# Shaping a minibinder against an Actinomycetota toxin

The target is a toxin from Actinomycetota, or possibly one domain of it.

Target sequence: MAIEWATSADKHGIDRDDALHAIENAVYVEQEFDEPRVPGHSKPWLFIGPPRTLGGPLLEVMVEIVPPRGMVVFHVMQARQKHLDRMKDQP

Starting binder sequence: MMNRAERRRAEKAMLKEFLRLVVLLGQHRADPDVDPDAFQRLVERSQRAVERWAALRLRAAPSPIRIMRQQIAEAKARIREVRRERGLPPPPDS

Modelled complex:
Amino acid sequence: MAIEWATSADKHGIDRDDALHAIENAVYVEQEFDEPRVPGHSKPWLFIGPPRTLGGPLLEVMVEIVPPRGMVVFHVMQARQKHLDRMKDQP
Amino acid sequence: MMNRAERRRAEKAMLKEFLRLVVLLGQHRADPDVDPDAFQRLVERSQRAVERWAALRLRAAPSPIRIMRQQIAEAKARIREVRRERGLPPPPDS
Repeated sequence: MAIEWATSADKHGIDRDDALHAIENAVYVEQEFDEPRVPGHSKPWLFIGPPRTLGGPLLEVMVEIVPPRGMVVFHVMQARQKHLDRMKDQP
Repeated sequence: MMNRAERRRAEKAMLKEFLRLVVLLGQHRADPDVDPDAFQRLVERSQRAVERWAALRLRAAPSPIRIMRQQIAEAKARIREVRRERGLPPPPDS
């Protein structure tokens, strides 16, 4: 599966394999949760999920669904409380 | 009728399948040397996935279905373009 990684995705030093693990094993997904990152891009999705290390802190991963090249991951870091709070309002 | 745990598993499976199909459709659409028959089979696979997701009435399915229908339409247009450029017969309607 070809996934593109914006340079911003590396900003917080999270291993890309942990970000992929978090996407594939997400405990929470919010589709189209925010405005487009760049004019003309699709609204991003938010994934909250675990890293590969059992018991490790949850990660937040933000992804654009982009047709020509597939997905672009543009944000990865340890999940912040403001996004963890979204899980409490889950329908 | 699925229970809550079964529904969550089905939604997780749908999302994994959706993400994989979006990537594959995008790769094929962008490939100047794409095999239009292989691309057509991927389109048909994608159509069947949408039908399954819709039949399950999953709460998480509306956006994946909408996006996938758009991607399928773009893929069909690209397949017709490729076949025309190479002098191949058009694919069946659908």

However plausible they seem, the structures and binding effects described here are computed predictions, not measurements.

## Helix 1 and helix 3 side chains

The first variant makes the substitution Arg29→Val in the binder's helix 1, and is predicted to stabilize the complex greatly. Both side chains rest against the target's Pro68, and the binder's Val22 now also reaches target Gly70. A compact, nonpolar valine probably suits the proline ring better than a long, charged arginine, which is costly to immobilize and to withdraw from water. This becomes the best design so far, and Val29 is carried forward.

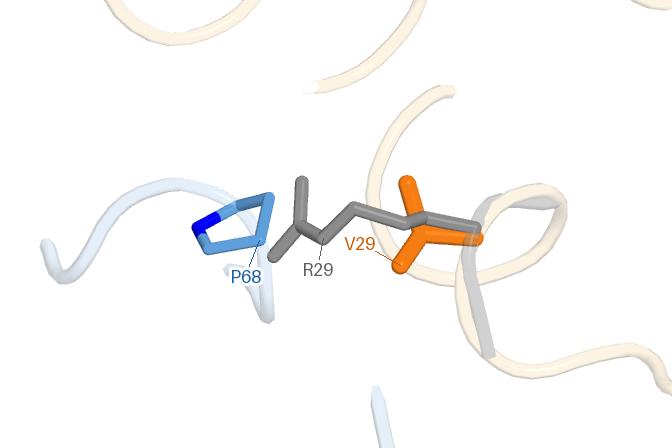
Arg29→Val beside target Pro68, with the old binder laid onto the new pose, the old side chain in gray, the new one in orange and target residues in blue. Each close-up shows one of several predicted models, with close polar atoms joined by dashes; the text follows the consensus of the predictions, so the two can differ.

Combining Arg8→Val and Gln27→Phe in helix 1 with Ile67→Lys in helix 3 is predicted to destabilize the complex severely. Beforehand, the binder's Arg8 grazes target Pro91, its Gln27 lies against target Ala2, and its Ile67 against target Trp45. The variant cannot be placed reliably on the target, so its contacts are unknown. Putting a charge into a hydrophobic contact is a plausible cause, but the three substitutions cannot be separated.

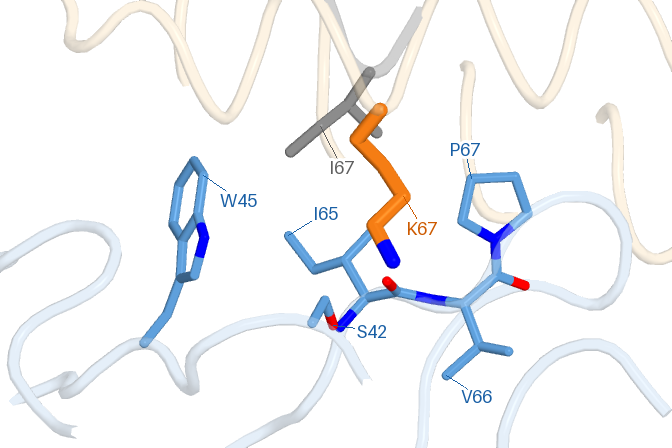
Ile67→Lys near target Trp45, Ile65 and Pro67, with the variant laid onto the earlier design's pose.

Next come Gln27→Ile, Ile67→Leu and, also in helix 3, Glu74→Met, together predicted to destabilize the complex greatly. The original residues meet the target's Ala2, Trp45 and Pro68, respectively, and no dependable arrangement emerges once they change. All three replacements are nonpolar, so hydrophobicity alone seems insufficient here. Even leucine branches differently from isoleucine and need not fit the same space.

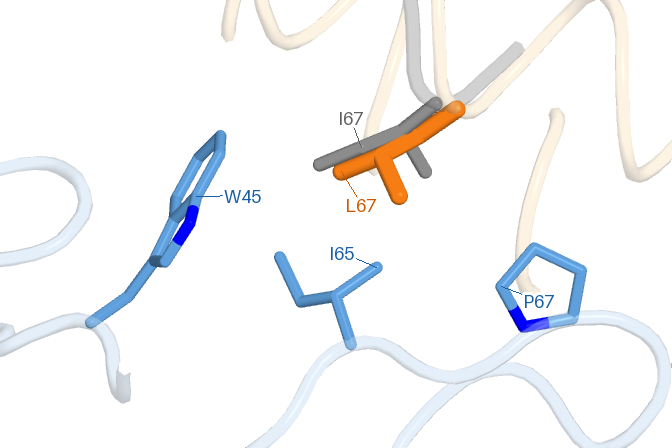
Ile67→Leu with target Trp45, Ile65 and Pro67.

A variant with Val29→Ser, Arg59→Pro in the loop before helix 3, and Pro64→Val in that helix is predicted to destabilize the complex strongly. The binder's small, polar Ser29 gives up the contact with target Pro68, and its Val64 only brushes target Gln31 and Trp45, where proline sat snugly. Binder position 59 has no lasting contact either way. Elsewhere, the binder's Ser63 switches its hydrogen bond from target Glu32 to Gln31, and its Gln71 settles against target Pro68. The lost packing at positions 29 and 64 may explain the result.

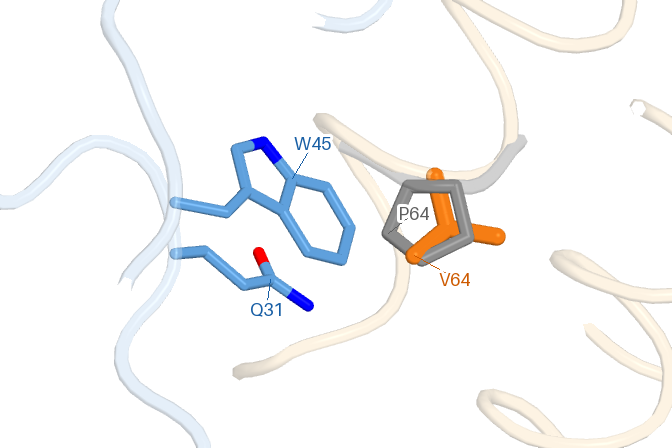
Pro64→Val beside target Gln31 and Trp45.

With Gly26→Glu in helix 1, Val29→Phe and Ile67→Val, the prediction is a far less stable complex. In the best design so far, Gly26 lightly touches the target's Ala2, Pro68 and Arg69, while binder Val29 and Ile67 meet target Pro68 and Trp45. The variant's position is uncertain. Two larger side chains near target Pro68 could crowd it, though shortening residue 67 may also matter.

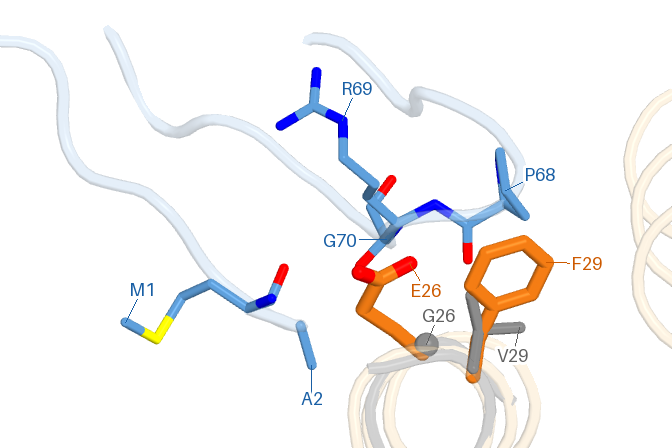
Gly26→Glu and Val29→Phe near target Ala2, Pro68 and Arg69, with the variant laid onto the earlier design's pose.

## Around the target's Pro67, Trp45 and Glu24

Gln70→Ile, in helix 3, is predicted to leave the stability of the complex about the same. Either side chain leans on target Pro67, and binder Gln71 adds packing against target Pro68. The carbon portion of glutamine may already supply what this contact needs. Gln70 stays.

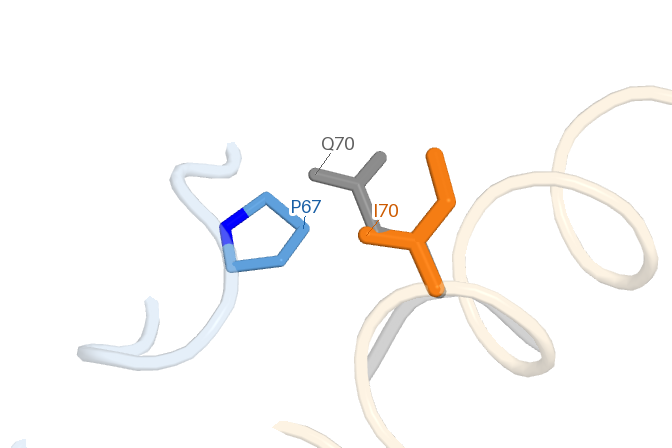
Gln70→Ile beside target Pro67.

The single substitution Phe18→Tyr, in helix 1, is predicted to destabilize the complex greatly. The binder's phenylalanine nestles against target Trp45 and Ile65, whereas the tyrosine variant has no trustworthy bound structure. The only difference is a hydroxyl group, which suggests that this nonpolar site lacks either the room or a hydrogen-bond partner for it.

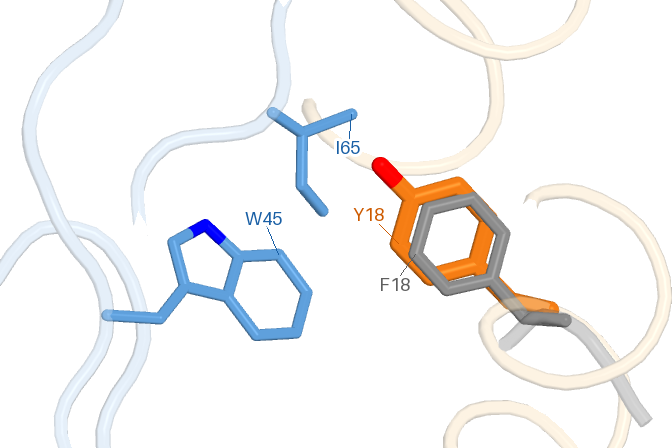
Phe18→Tyr with target Trp45 and Ile65.

For Lys16→Arg, also in helix 1, predicted stability is essentially unchanged. Lysine skims target Glu24, while arginine forms hydrogen bonds to that residue's backbone and to target Asn25. Binder Gln71 again gains packing with target Pro68. New hydrogen bonds often just replace bonds to water, which may be why these bring no clear benefit. The substitution is not kept.

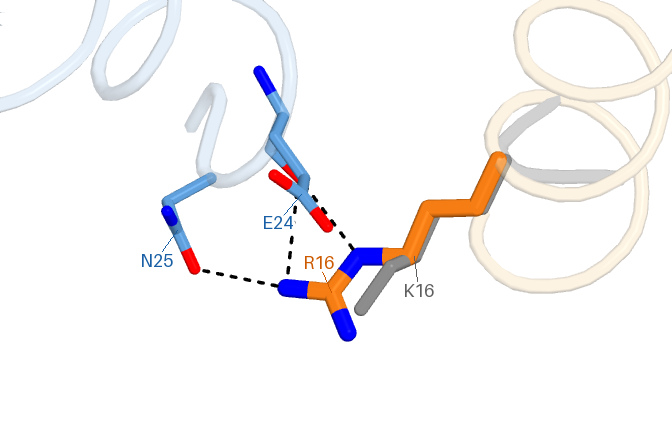
Lys16→Arg with target Glu24 and Asn25.

Together, Phe18→Met, Gln27→Phe and Pro64→Phe are predicted to destabilize the complex sharply. Before the change, binder Phe18 and Pro64 both contact target Trp45, with target Ile65 and Gln31 as their other respective partners, and binder Gln27 meets target Ala2. No new contacts can be assigned with confidence. Reshaping two partners of the same tryptophan could spoil the fit around its ring.

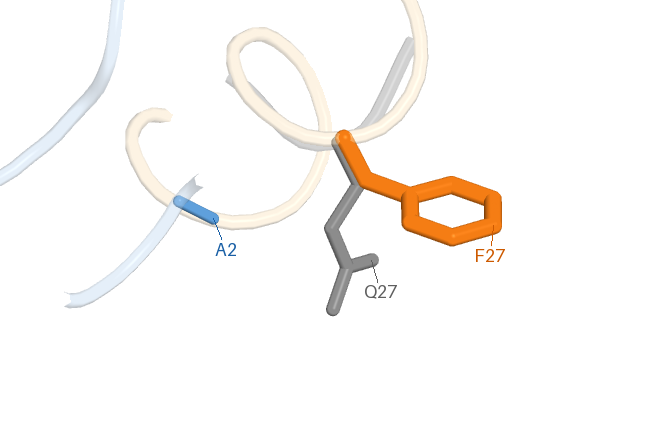
Gln27→Phe beside target Ala2, with the variant laid onto the earlier design's pose.

## Around the target's Ile65 to Gly70 and Gln31

Val22→Ala and Gln27→Gly in helix 1, joined by Gln71→Ile in helix 3, are predicted to destabilize the complex greatly. The binder's Val22 normally covers target Ile65 and Gly70, and its Gln71 lies on target Pro67 while hydrogen bonding to the backbone of target Pro68. The variant finds no convincing placement. Each substitution has a possible cost: alanine offers less surface, glycine tends to loosen a helix, and isoleucine's side chain cannot form hydrogen bonds.

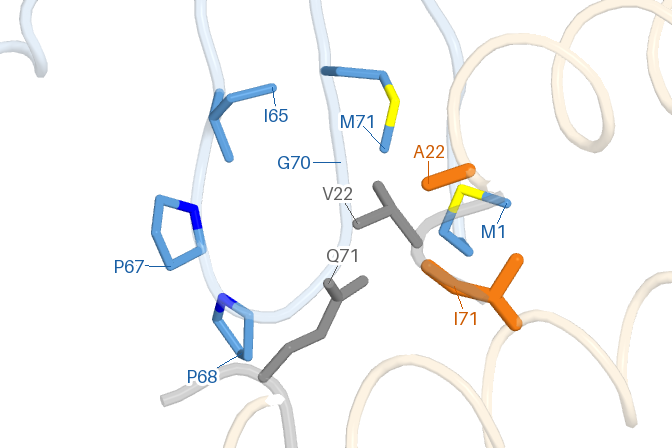
Val22→Ala and Gln71→Ile near target Ile65, Pro67, Pro68 and Gly70.

When Phe18→Tyr accompanies Gln71→Ile and Glu74→Trp, the complex is predicted to be strongly destabilized. The original residues engage the target's Trp45 and Ile65 from helix 1, and its Pro67 and Pro68 from helix 3. How their replacements sit is unresolved. Tyr18 alone already has a large predicted cost, so this variant says little about the other two substitutions.

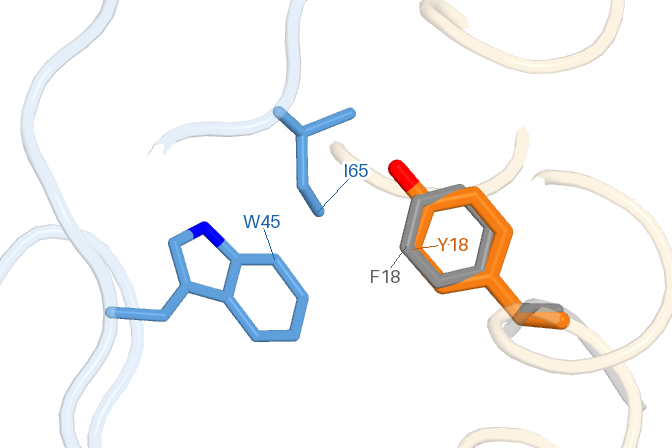
Phe18→Tyr beside target Trp45 and Ile65.

In the binder's loop before helix 3, Ala60→Ser is predicted neither to stabilize nor to destabilize the complex appreciably. Both residues hydrogen bond to target Gln31 through their backbone, which probably explains why a small side-chain change matters little. Ala60 is retained.

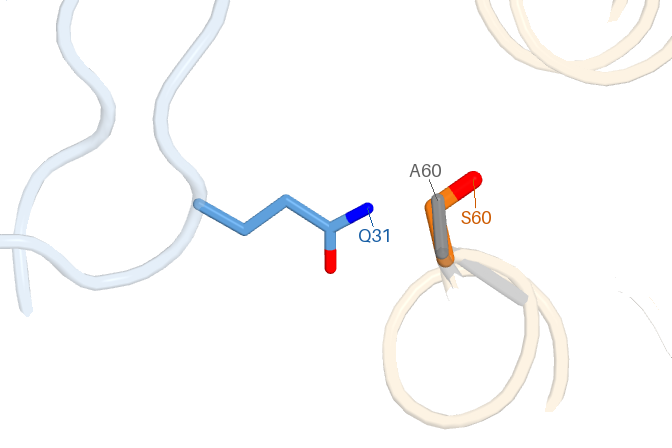
Ala60→Ser beside target Gln31.

The helix 1 pair Leu25→Val and Gly26→Leu, along with Pro64→Trp, is predicted to destabilize the complex severely. The binder's Leu25 and Gly26 make only glancing contacts around target Pro68, while its Pro64 fits against target Gln31 and Trp45. The variant yields no reliable bound structure. Added bulk at position 26 or 64 may keep the surfaces apart.

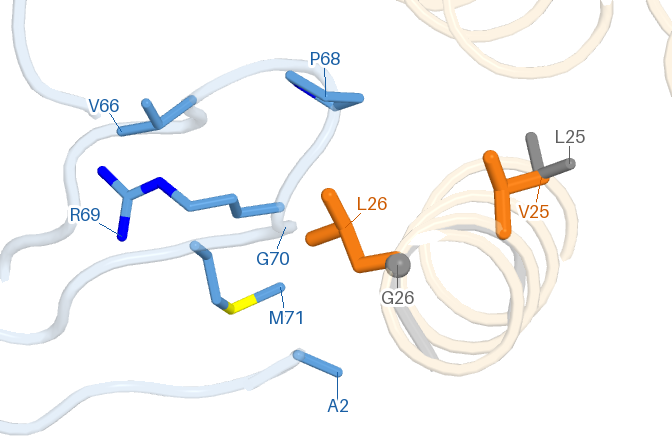
Gly26→Leu and Leu25→Val near target Ala2, Pro68 and Arg69, with the variant laid onto the earlier design's pose.

On its own, Gly26→Tyr is predicted to destabilize the complex greatly. Glycine just reaches the target's Ala2, Pro68 and Arg69, and with tyrosine the binder has no well-defined position. The glutamate and leucine variants point the same way, although they carry other changes. Glycine's value may lie in having no side chain, letting helix 1 approach the target closely.

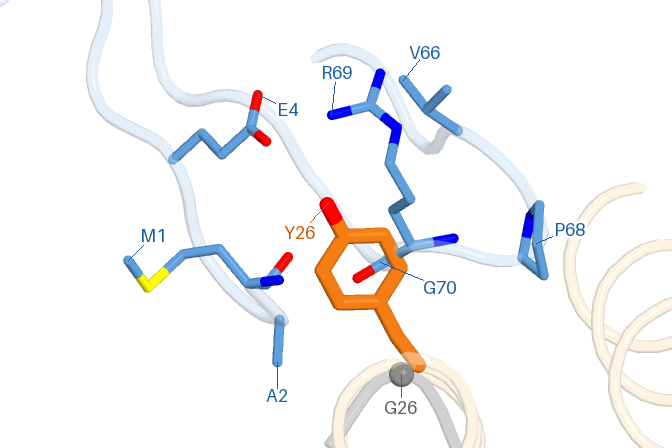
Gly26→Tyr near target Ala2, Pro68, Arg69 and Gly70, with the variant laid onto the earlier design's pose.

Phe18→Val brings a large predicted destabilization of the complex. It removes the ring that meets target Trp45 and Ile65, and leaves the binding geometry uncertain. Valine is probably too short to fill that space. Taken with the tyrosine and methionine variants, this suggests a site closely matched to phenylalanine. The best design so far still carries only Arg29→Val.

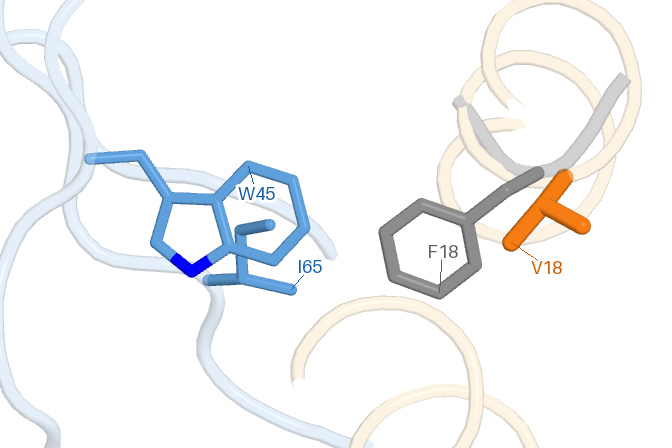
Phe18→Val with target Trp45 and Ile65, with the variant laid onto the earlier design's pose.

## Along helix 3, from the target's Glu32 to its Pro68

Asp37→Asn in helix 2, with Ser63→Val and Glu74→His in helix 3, is predicted to stabilize the complex. At binder position 63, a hydrogen bond to target Glu32 gives way to packing against both Glu32 and Trp45. Binder His74 spans target Pro67 and Pro68, where glutamate met only Pro68, and position 37 has no persistent contact before or after. The binder's Gln71 also gains packing with target Pro68, while its Val22 loses target Gly70. Broader coverage of the target's rings is a reasonable explanation, though no substitution is tested alone. All three pass into the new best design so far.

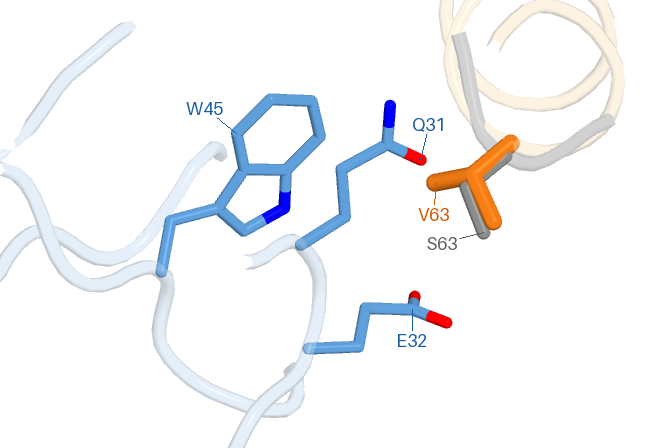
Ser63→Val with target Gln31, Glu32 and Trp45.

Adding Val29→Met, Leu56→Met in helix 2, and Gln71→Phe is predicted to stabilize the complex further. Binder Met29 keeps the contact with target Pro68, and neither residue at position 56 steadily touches the target. Binder Phe71 gives up glutamine's hydrogen bond to the target backbone but extends beyond target Pro67 and Pro68 to Ile65, Val66 and Gly70. Meanwhile, the binder's Val22 regains target Gly70, its Ile67 loses target Ile65 and Pro67, and its His74 loses target Pro67. The ring's wide footprint may outweigh those losses, although the methionines could contribute too. This is now the best design so far, with all three substitutions kept.

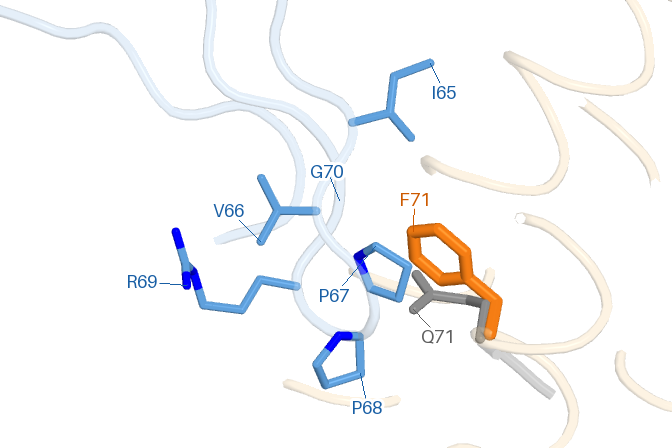
Gln71→Phe beside the target stretch from Ile65 to Gly70.

From there, Val23→Tyr and Gln27→Phe in helix 1, with Phe71→Trp, are predicted to destabilize the complex greatly. Binder position 23 shifts from target Ile3 to Ala2, and position 27 only grazes target Ala2 either way. Binder Trp71 keeps target Pro67, Pro68 and Gly70 but trades Ile65 and Val66 for Arg69, while binder Ile67 regains target Pro67. The larger rings at 23 and 71 may fit poorly against the target's nonpolar strand residues, but their effects are not isolated. None of the three is kept.

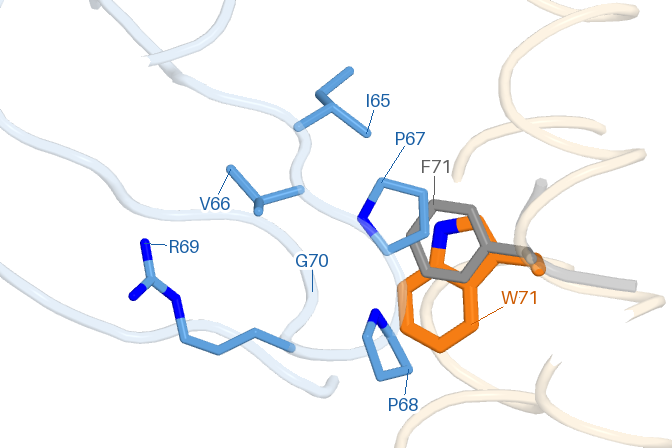
Phe71→Trp beside the target stretch from Ile65 to Gly70.

## The whole interface

The best design overall differs from the start by Arg29→Met, Asp37→Asn, Leu56→Met, Ser63→Val, Gln71→Phe and Glu74→His. It is predicted to form a far more stable complex than the starting binder, and its interface is modelled with confidence.

Final binder sequence: MMNRAERRRAEKAMLKEFLRLVVLLGQHMADPDVDPNAFQRLVERSQRAVERWAAMRLRAAPVPIRIMRQFIAHAKARIREVRRERGLPPPPDS

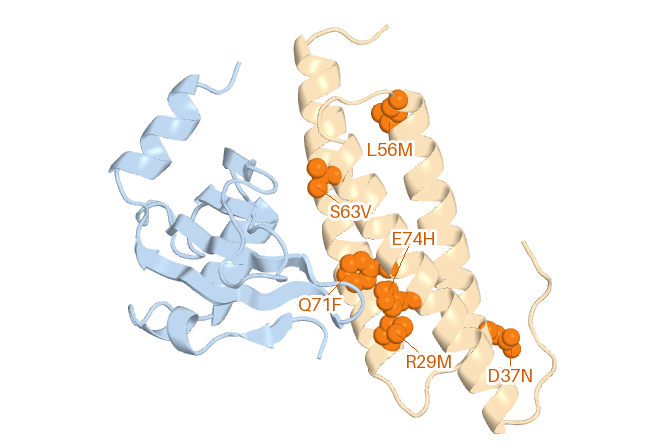
The whole final complex, with the target in pale blue, the binder in pale orange and the side chains that differ from the start as orange spheres.

The predictions favor closely fitted, mostly nonpolar side chains over two parts of the target. Around the target's Trp45, the binder presents Leu15, Phe18, Val63, Pro64 and Ile67. The evidence is clearest for phenylalanine at 18, where tyrosine and valine each carry a large predicted cost. Binder Leu19 and Val23 extend the nonpolar surface to target Phe47 and Ile3. Polar support comes from a salt bridge between binder Arg66 and target Glu32, and from the backbone of binder Ala60 bonding to target Gln31.

Along the target's Ile65 to Gly70, the predictions favor a binder with valine at 22 and a moderately sized nonpolar residue, valine or methionine, at 29. They also favor phenylalanine at 71 and histidine at 74, though these, like Met29 and Val63, are supported only in combination. Glycine is preferred at binder position 26, apparently to leave room.

The predictions argue against bulk at 26 and against replacing Phe18. More tentatively, they disfavor replacing the binder's Gln27, Pro64 or Ile67, or enlarging its residues 23 and 71 beyond valine and phenylalanine. Extra hydrogen bonds from position 16 bring no clear predicted gain, and added hydrophobic surface appears to help only where its shape fits the target.